Engineer: What is the target, and where does the binder sit?

Analyst: It is a Rap1a immunity protein domain-containing protein from Photobacterium, or one domain of it. The binder, a nanobody, sits against helices and loops near the target's C-terminal end. Every structure and binding effect here is computed, and however believable, none is measured.

Engineer: The target sequence is: MKNWILAIALFFTCHTHAQEVAWTGMKTDRLIVISEQGDKGFQFAMLYILGIADGLEGQRAISRVGPCRVEGTTTNHEIASKILNSVKALDKPKEPAGKVVINAYLSSYCPDSMTQ

The starting nanobody, our first reference, is: QVQLQESGGGLVQAGGSLRLSCAASGGTFIPVAMGWFRQAPGKEREFVAASNWLSGSTYYADSVRGRFTISRDNAKNTVYLEMNSLKPEDTAVYYCAATNNANVDVRKEKGYRFWGQGTQVTVSS

Folding the sequences together gives this model.
């Protein structure tokens, strides 16, 4: 009788541990190669990056946390270029592109106090 | 949960060498910079060396320049500190630090969000 109470507690504890993200599988090296294939390639990379940025900002709004970036002075092209450059500099060719883009965006626009 | 794991500390004679390692792990975290700080008994913690992975730049305190070399393995989110020509005044607890903030001064403690527990380095005369 006493033992299954402990087993239930252990089961709940294990069930609440961090879960792995199911990334879509595109690796960072592919995003970089695409971004270097002329204007169309760069536009693909830009839309990919900006889609992730909008998702992050949208989730922050849903969670009632302040935005990482305030609308105003920079173009979408400037944001995407800055993030793409950070992605290249992080040099994680075998990591999922979404993971690296998220980290690059947050490092640029969400200071440690805002990403907590 | 982000964790920093230091290794490579120990006891060494003056003039000797040690190599410290620190790996950052946990979740989706990718650091943009990592660094080393040290604290000798009765002193404030001080900057030793840092690697900014976004700029590719390395930074050294004047007291260690030319003797210490910081390097990185981006695939493992790991930073190394090669310490040569060690002196008794290098005796301290060495702390690894990491940040995901692109806009900080990597030479300052305030720039780092994540810290290891420290590893002791003792340099005997």
């Amino acid at each position: 009788m006493k033992n299954w109470i402990l087993a239930i507690a252990l089961f709940f504890t294990c069930h609440t541990h961090a879960q792995e993200v199911a990334w879509t599988g595109m690796k960072t090296d592919r995003l970089i190669v695409i971004s270097e294939q002329g204007d169309k390639g760069f536009q693909f990379a830009m839309l990919y990056i900006l889609g992730i940025a909008d998702g992050l900002e949208g989730q922050r709004a849903i969670s009632r946390v302040g935005p990482c970036r305030v609308e105003g002075t920079t173009t979408n092209h400037e944001i995407a270029s800055k993030i793409l450059n950070s992605v290249k500099a992080l040099d994680k060719p075998k990591e999922p592109a979404g993971k690296v883009v998220i980290n690059a965006y947050l490092s640029s626009y969400c200071p440690d106090s805002m990403t907590q | 949960q982000v964790q920093l794991q230091e290794s490579g500390g120990g006891l060494v004679q003056a003039g000797g060498s040690l190599r410290l390692s620190c790996a950052a792990s946990g979740g989706t975290f990718i650091p943009v910079a990592m660094g080393w700080f040290r604290q000798a008994p009765g002193k404030e913690r001080e900057f030793v060396a840092a690697s900014n992975w976004l700029s590719g730049s390395t930074y050294y305190a004047d007291s260690v320049r030319g003797r210490f070399t910081i390097s990185r393995d981006n695939a493992k989110n790991t930073v190394y500190l090669e310490m040569n020509s060690l002196k008794p005044e290098d005796t301290a607890v060495y702390y690894c630090a990491a940040t995901n903030n692109a806009n900080v001064d990597v030479r300052k403690e305030k720039g780092y969000r994540f810290w290891g527990q420290g590893t002791q380095v003792t340099v005997s005369s």

What does binder substitution N101->L do?

Analyst: The predicted effect is negative. Numbering runs sequentially along each chain, not by an antibody scheme. N101, in CDR3, rests against target P111; the leucine mutant has no reliable placement, so its contacts cannot explain the loss.

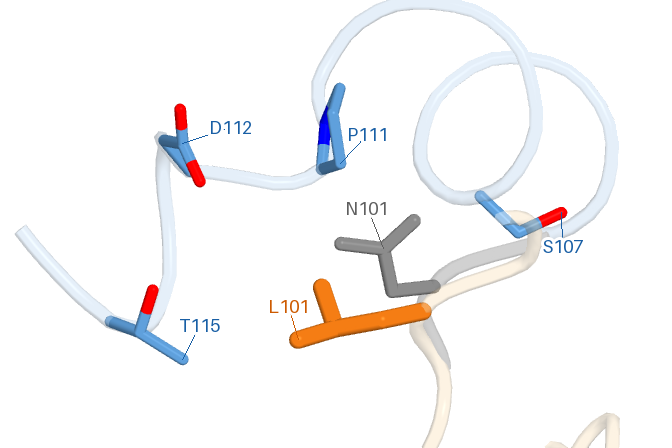
N101->L near target S107, P111 and D112, with the old side chain gray, the new one orange and target residues blue. The close-ups each come from a single predicted structure, whose polar contacts are dashed; the text follows the consensus of the predictions, so the two can differ.

Engineer: And N100->F, next door?

Analyst: A large predicted gain, making this mutant the reference. The asparagine only grazes target S107, whereas F100 forms a backbone hydrogen bond to it and packs against target M114. An aromatic ring suits methionine's nonpolar side chain, which probably helps. CDR1 also shifts: F29 gains target I102 and N103, T28 leaves target W23 and moves its backbone bond from target N103 to K99, and I30 loses that lysine.

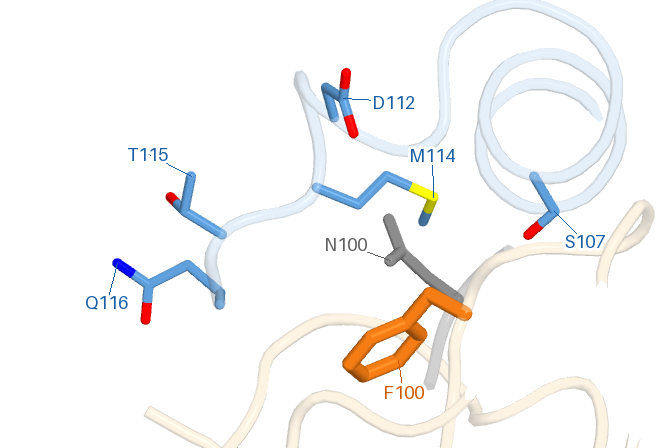
N100->F near target S107, M114 and Q116.

Engineer: What about L54->R/F114->Y?

Analyst: The modelled interaction gets much weaker. In the reference, CDR2's L54 lies on target S86 and L90, and CDR3's F114 on target T115 and Q116. The mutant's pose is uncertain. Putting a charge against a leucine may be costly, but neither substitution is isolated.

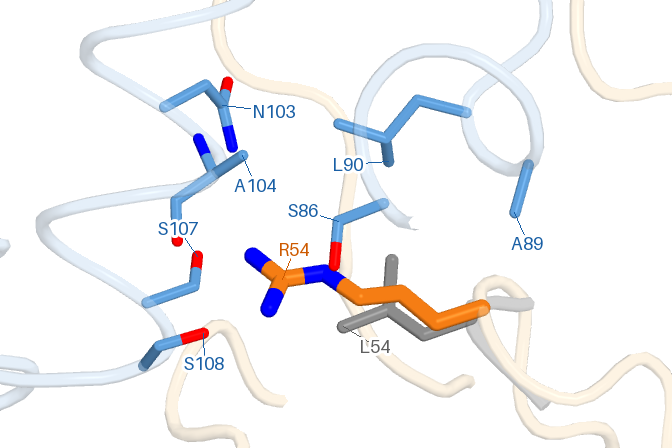
L54->R laid onto the earlier pose, near target S86, A89 and L90.

Engineer: How does N101->T fare?

Analyst: It is computed to be strongly unfavorable. Asparagine touches target P111, while the threonine mutant cannot be placed with confidence. Since leucine also loses, neither similar size nor polarity alone seems enough to replace asparagine.

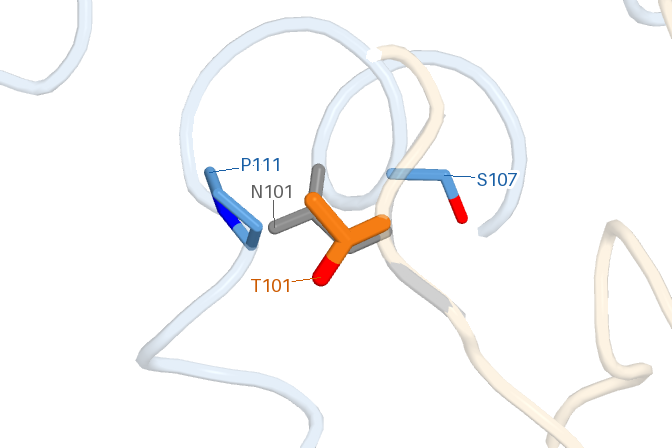
N101->T beside target S107 and P111.

Engineer: And P31->L, in CDR1?

Analyst: A large predicted loss. Proline hardly reaches target L90, and leucine yields no trustworthy pose. Proline restricts the backbone, so its role may be to shape the loop.

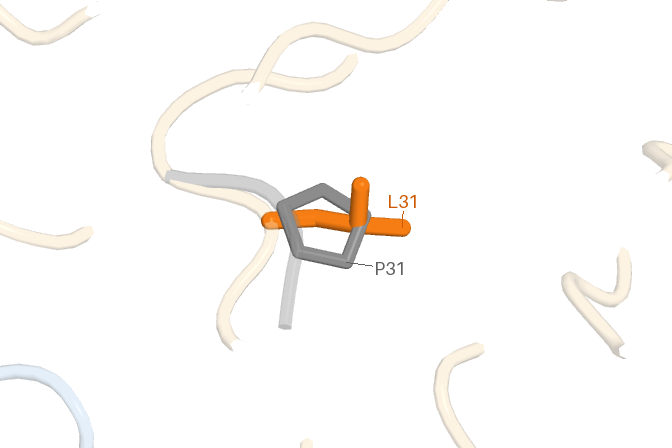
P31->L laid onto the earlier pose, with no target residue close enough to draw.

Engineer: What happens with V32->L/F100->Q?

Analyst: The predicted effect is strongly negative. CDR1's V32 lightly touches target L90, N103 and S107, while F100 engages target S107 and M114. No dependable pose emerges for the mutant. Crowding at 32, lost nonpolar packing at 100, or both could be responsible.

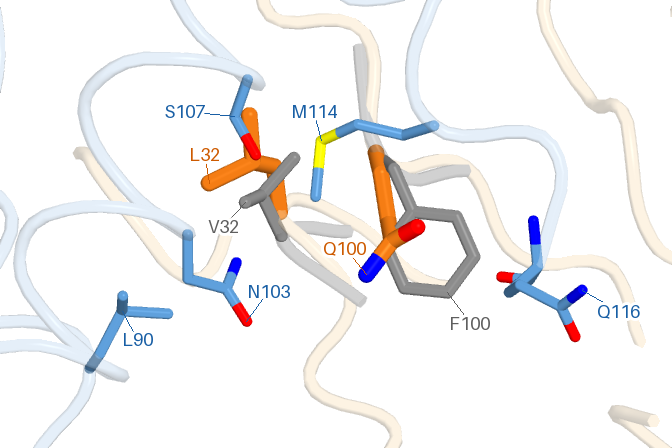
V32->L/F100->Q laid onto the earlier pose, near target L90, S107 and M114.

Engineer: What about F29->W/W53->F?

Analyst: The modelled interaction gets stronger, and both substitutions enter the reference. W29 keeps phenylalanine's contacts with target I102, N103 and M114, but drops K99. In CDR2, either ring at 53 merely brushes target A89. These contacts don't explain the gain or show which substitution supplies it.

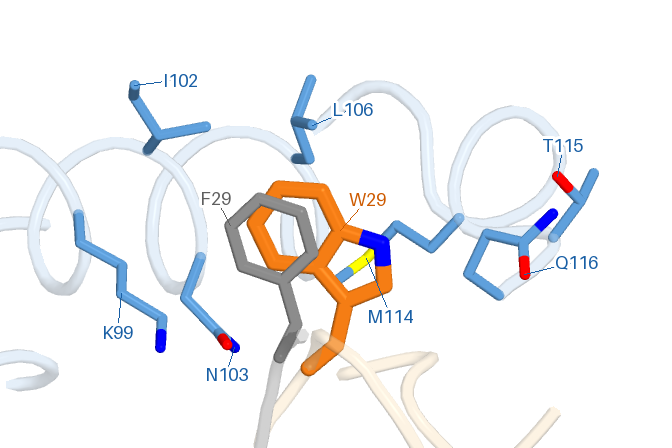
F29->W near target K99, I102, N103 and M114.

Engineer: And reversing a CDR3 charge with R113->E?

Analyst: That is computed to be unfavorable. Arginine hydrogen-bonds to the target backbone at P111 and M114; glutamate just leans on target T115. A carboxylate cannot donate hydrogen bonds to backbone carbonyls, which likely accounts for the loss.

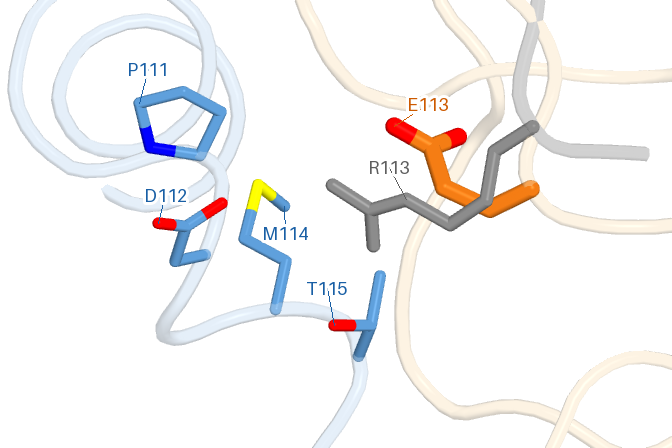
R113->E near target P111, D112, M114 and T115.

Engineer: How about T28->N/F100->R?

Analyst: The pair brings a large predicted loss. T28 only skims target K99 and Q116, whereas N28 gains a backbone bond to target N103, and binder I30 reaches target V100. But R100, though still bonded to target S107, loses the packing on M114, and binder W29 comes off target I102, N103 and M114. The lost packing plausibly outweighs the additions, though either substitution could cause it.

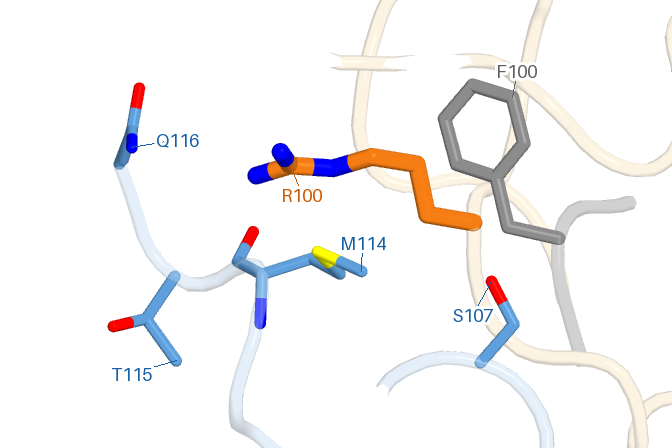
F100->R near target S107, M114 and Q116.

Engineer: And F53->Q/F100->L?

Analyst: The predicted effect is about neutral, so the reference stays. L100 keeps both the bond to target S107 and the packing on M114, suggesting that a nonpolar side chain can serve without being aromatic. Q53 replaces a faint touch on target A89 with a hydrogen bond to target L90's backbone, while framework R72 loses its bond to target A89's backbone. These changes may offset one another.

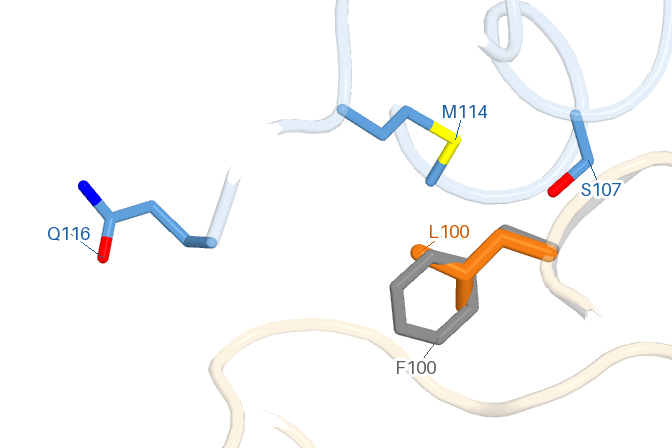
F100->L near target S107, M114 and Q116.

Engineer: What does T28->F/F114->K do?

Analyst: It gives a predicted gain, and both substitutions are carried forward. Where threonine made little contact, F28 settles against target W23, K99 and I102, with a backbone bond to target N103. Binder I30 gains target V100, although W29 loses target I102 and F100 its bond to target S107. F114 has no stable contact by this stage, and K114 only grazes target Q116. The ring at 28, meeting nonpolar side chains and lysine's hydrocarbon stem, is the likelier contributor, but this mutant doesn't separate the two.

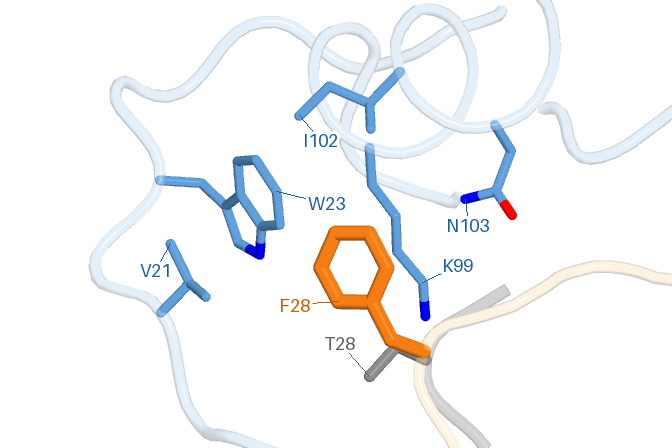
T28->F near target W23, K99 and I102, with the old binder laid onto the new pose.

Engineer: And F28->Y/N103->D, involving the binder's own N103?

Analyst: The modelled interaction gets weaker. Y28 retains target W23 and K99 but loses I102 and the bond to target N103. In CDR3, binder N103 hydrogen-bonds to target S108's backbone, whereas aspartate, lacking the amide donor, scarcely touches that residue. Either change could matter.

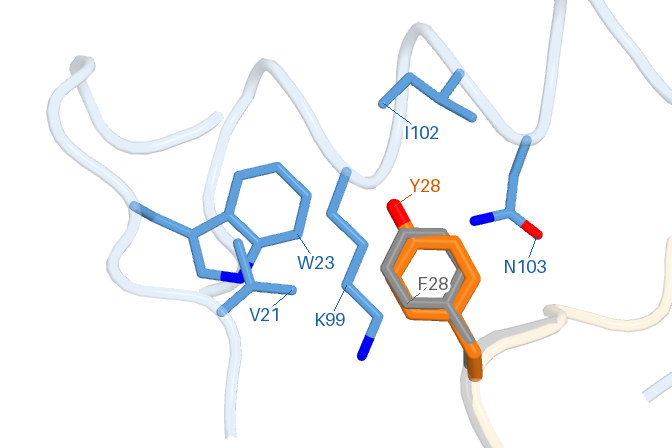
F28->Y near target W23, K99, I102 and N103.

Engineer: What about F28->V alone?

Analyst: Its predicted effect is negative. Valine keeps target W23, K99 and the backbone bond to target N103, but no longer reaches I102. A new salt bridge between binder R113 and target D112 doesn't make up the difference, so phenylalanine's reach appears useful.

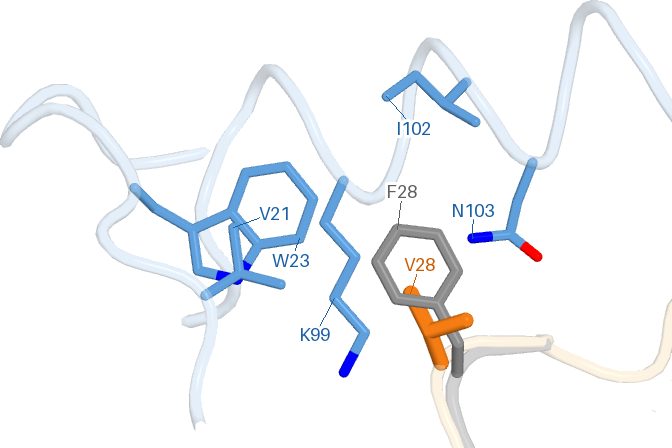
F28->V near target W23, K99 and I102.

Engineer: How does V32->L/F53->Y fare?

Analyst: It is computed to be highly unfavorable. L32 packs against target L90 and S107, which valine only brushes, and Y53 stays marginal at target A89. Elsewhere, binder I30 moves from target V100 to L90, L54 loses target L90, and A102 stops packing on target S107. Leucine may be displacing its neighbors; both mutants carrying it lose heavily, though neither isolates it.

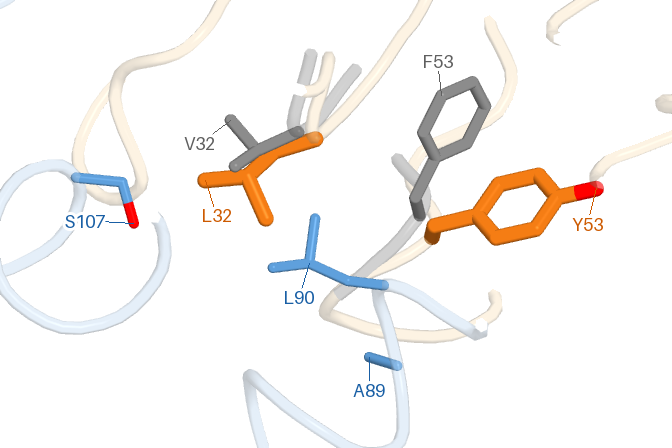
V32->L/F53->Y near target A89, L90 and S107.

Engineer: And going back with W29->F?

Analyst: The modelled interaction is essentially unchanged, and the reference keeps tryptophan. Phenylalanine holds target M114 and Q116 but loses L106, and binder R113 loses its bond to target P111. The larger ring seems dispensable in this setting.

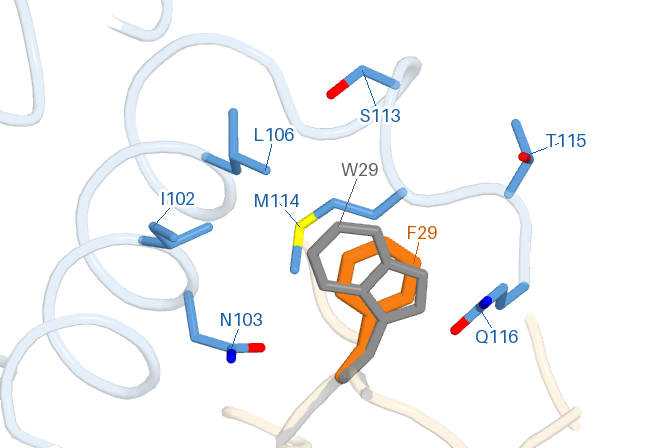
W29->F near target L106, M114 and Q116.

Engineer: What about W29->F/N101->V?

Analyst: A predicted loss. F29 keeps only target M114, while V101 touches M114 as well as target P111. Yet binder A102 loses its packing on target S107, and binder N103 and R113 lose their bonds to target S108 and P111, respectively. With W29->F neutral alone, valine is the likely cause, perhaps by distorting CDR3.

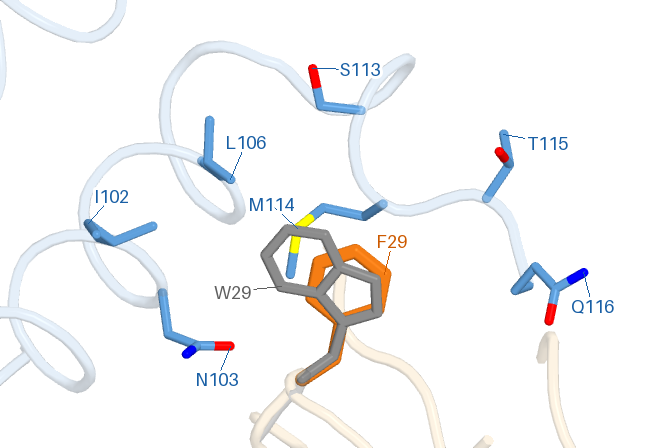
W29->F in the double mutant, near target L106, M114 and Q116.

Engineer: Which design comes out best overall?

Analyst: The one carrying T28->F/F29->W/W53->F/N100->F/F114->K, with a large predicted gain over the start and a confidently modelled interface. Its sequence is: QVQLQESGGGLVQAGGSLRLSCAASGGFWIPVAMGWFRQAPGKEREFVAASNFLSGSTYYADSVRGRFTISRDNAKNTVYLEMNSLKPEDTAVYYCAATFNANVDVRKEKGYRKWGQGTQVTVSS

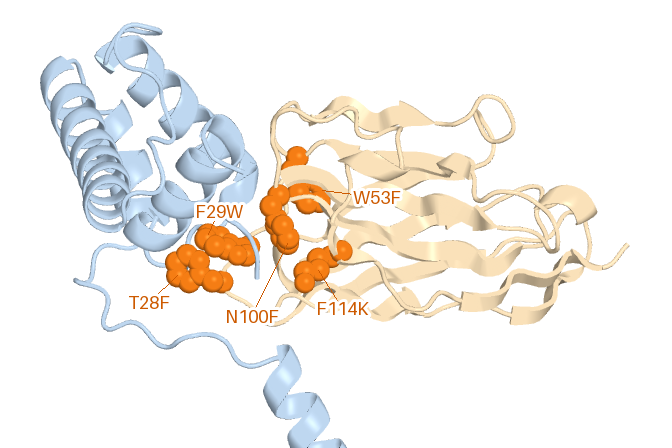
The whole final complex, with the target pale blue, the binder pale orange and side chains that differ from the start as orange spheres.

Engineer: So what does this target want from a binder?

Analyst: The predictions favor nonpolar packing at two patches. Target W23, K99 and I102 suit phenylalanine at binder position 28. Target M114 suits phenylalanine, or possibly leucine, at binder 100, alongside tryptophan or phenylalanine at 29. Binder I30 and L54 extend the packing to target V100 and L90.

They also favor keeping CDR3's hydrogen bonds to the target backbone, from A102, N103 and R113, with N101 resting on target P111. Framework R72, N74 and N77 add bonds to target A89, D91 and K92.

They disfavor leucine, threonine or valine at binder 101, leucine at 31, valine at 28 and glutamate at 113. On evidence from paired substitutions only, they also argue against glutamine or arginine at 100, leucine at 32, arginine at 54 and aspartate at 103. Even positions that hardly touch the target deserve care, since they may hold the contacting residues in place.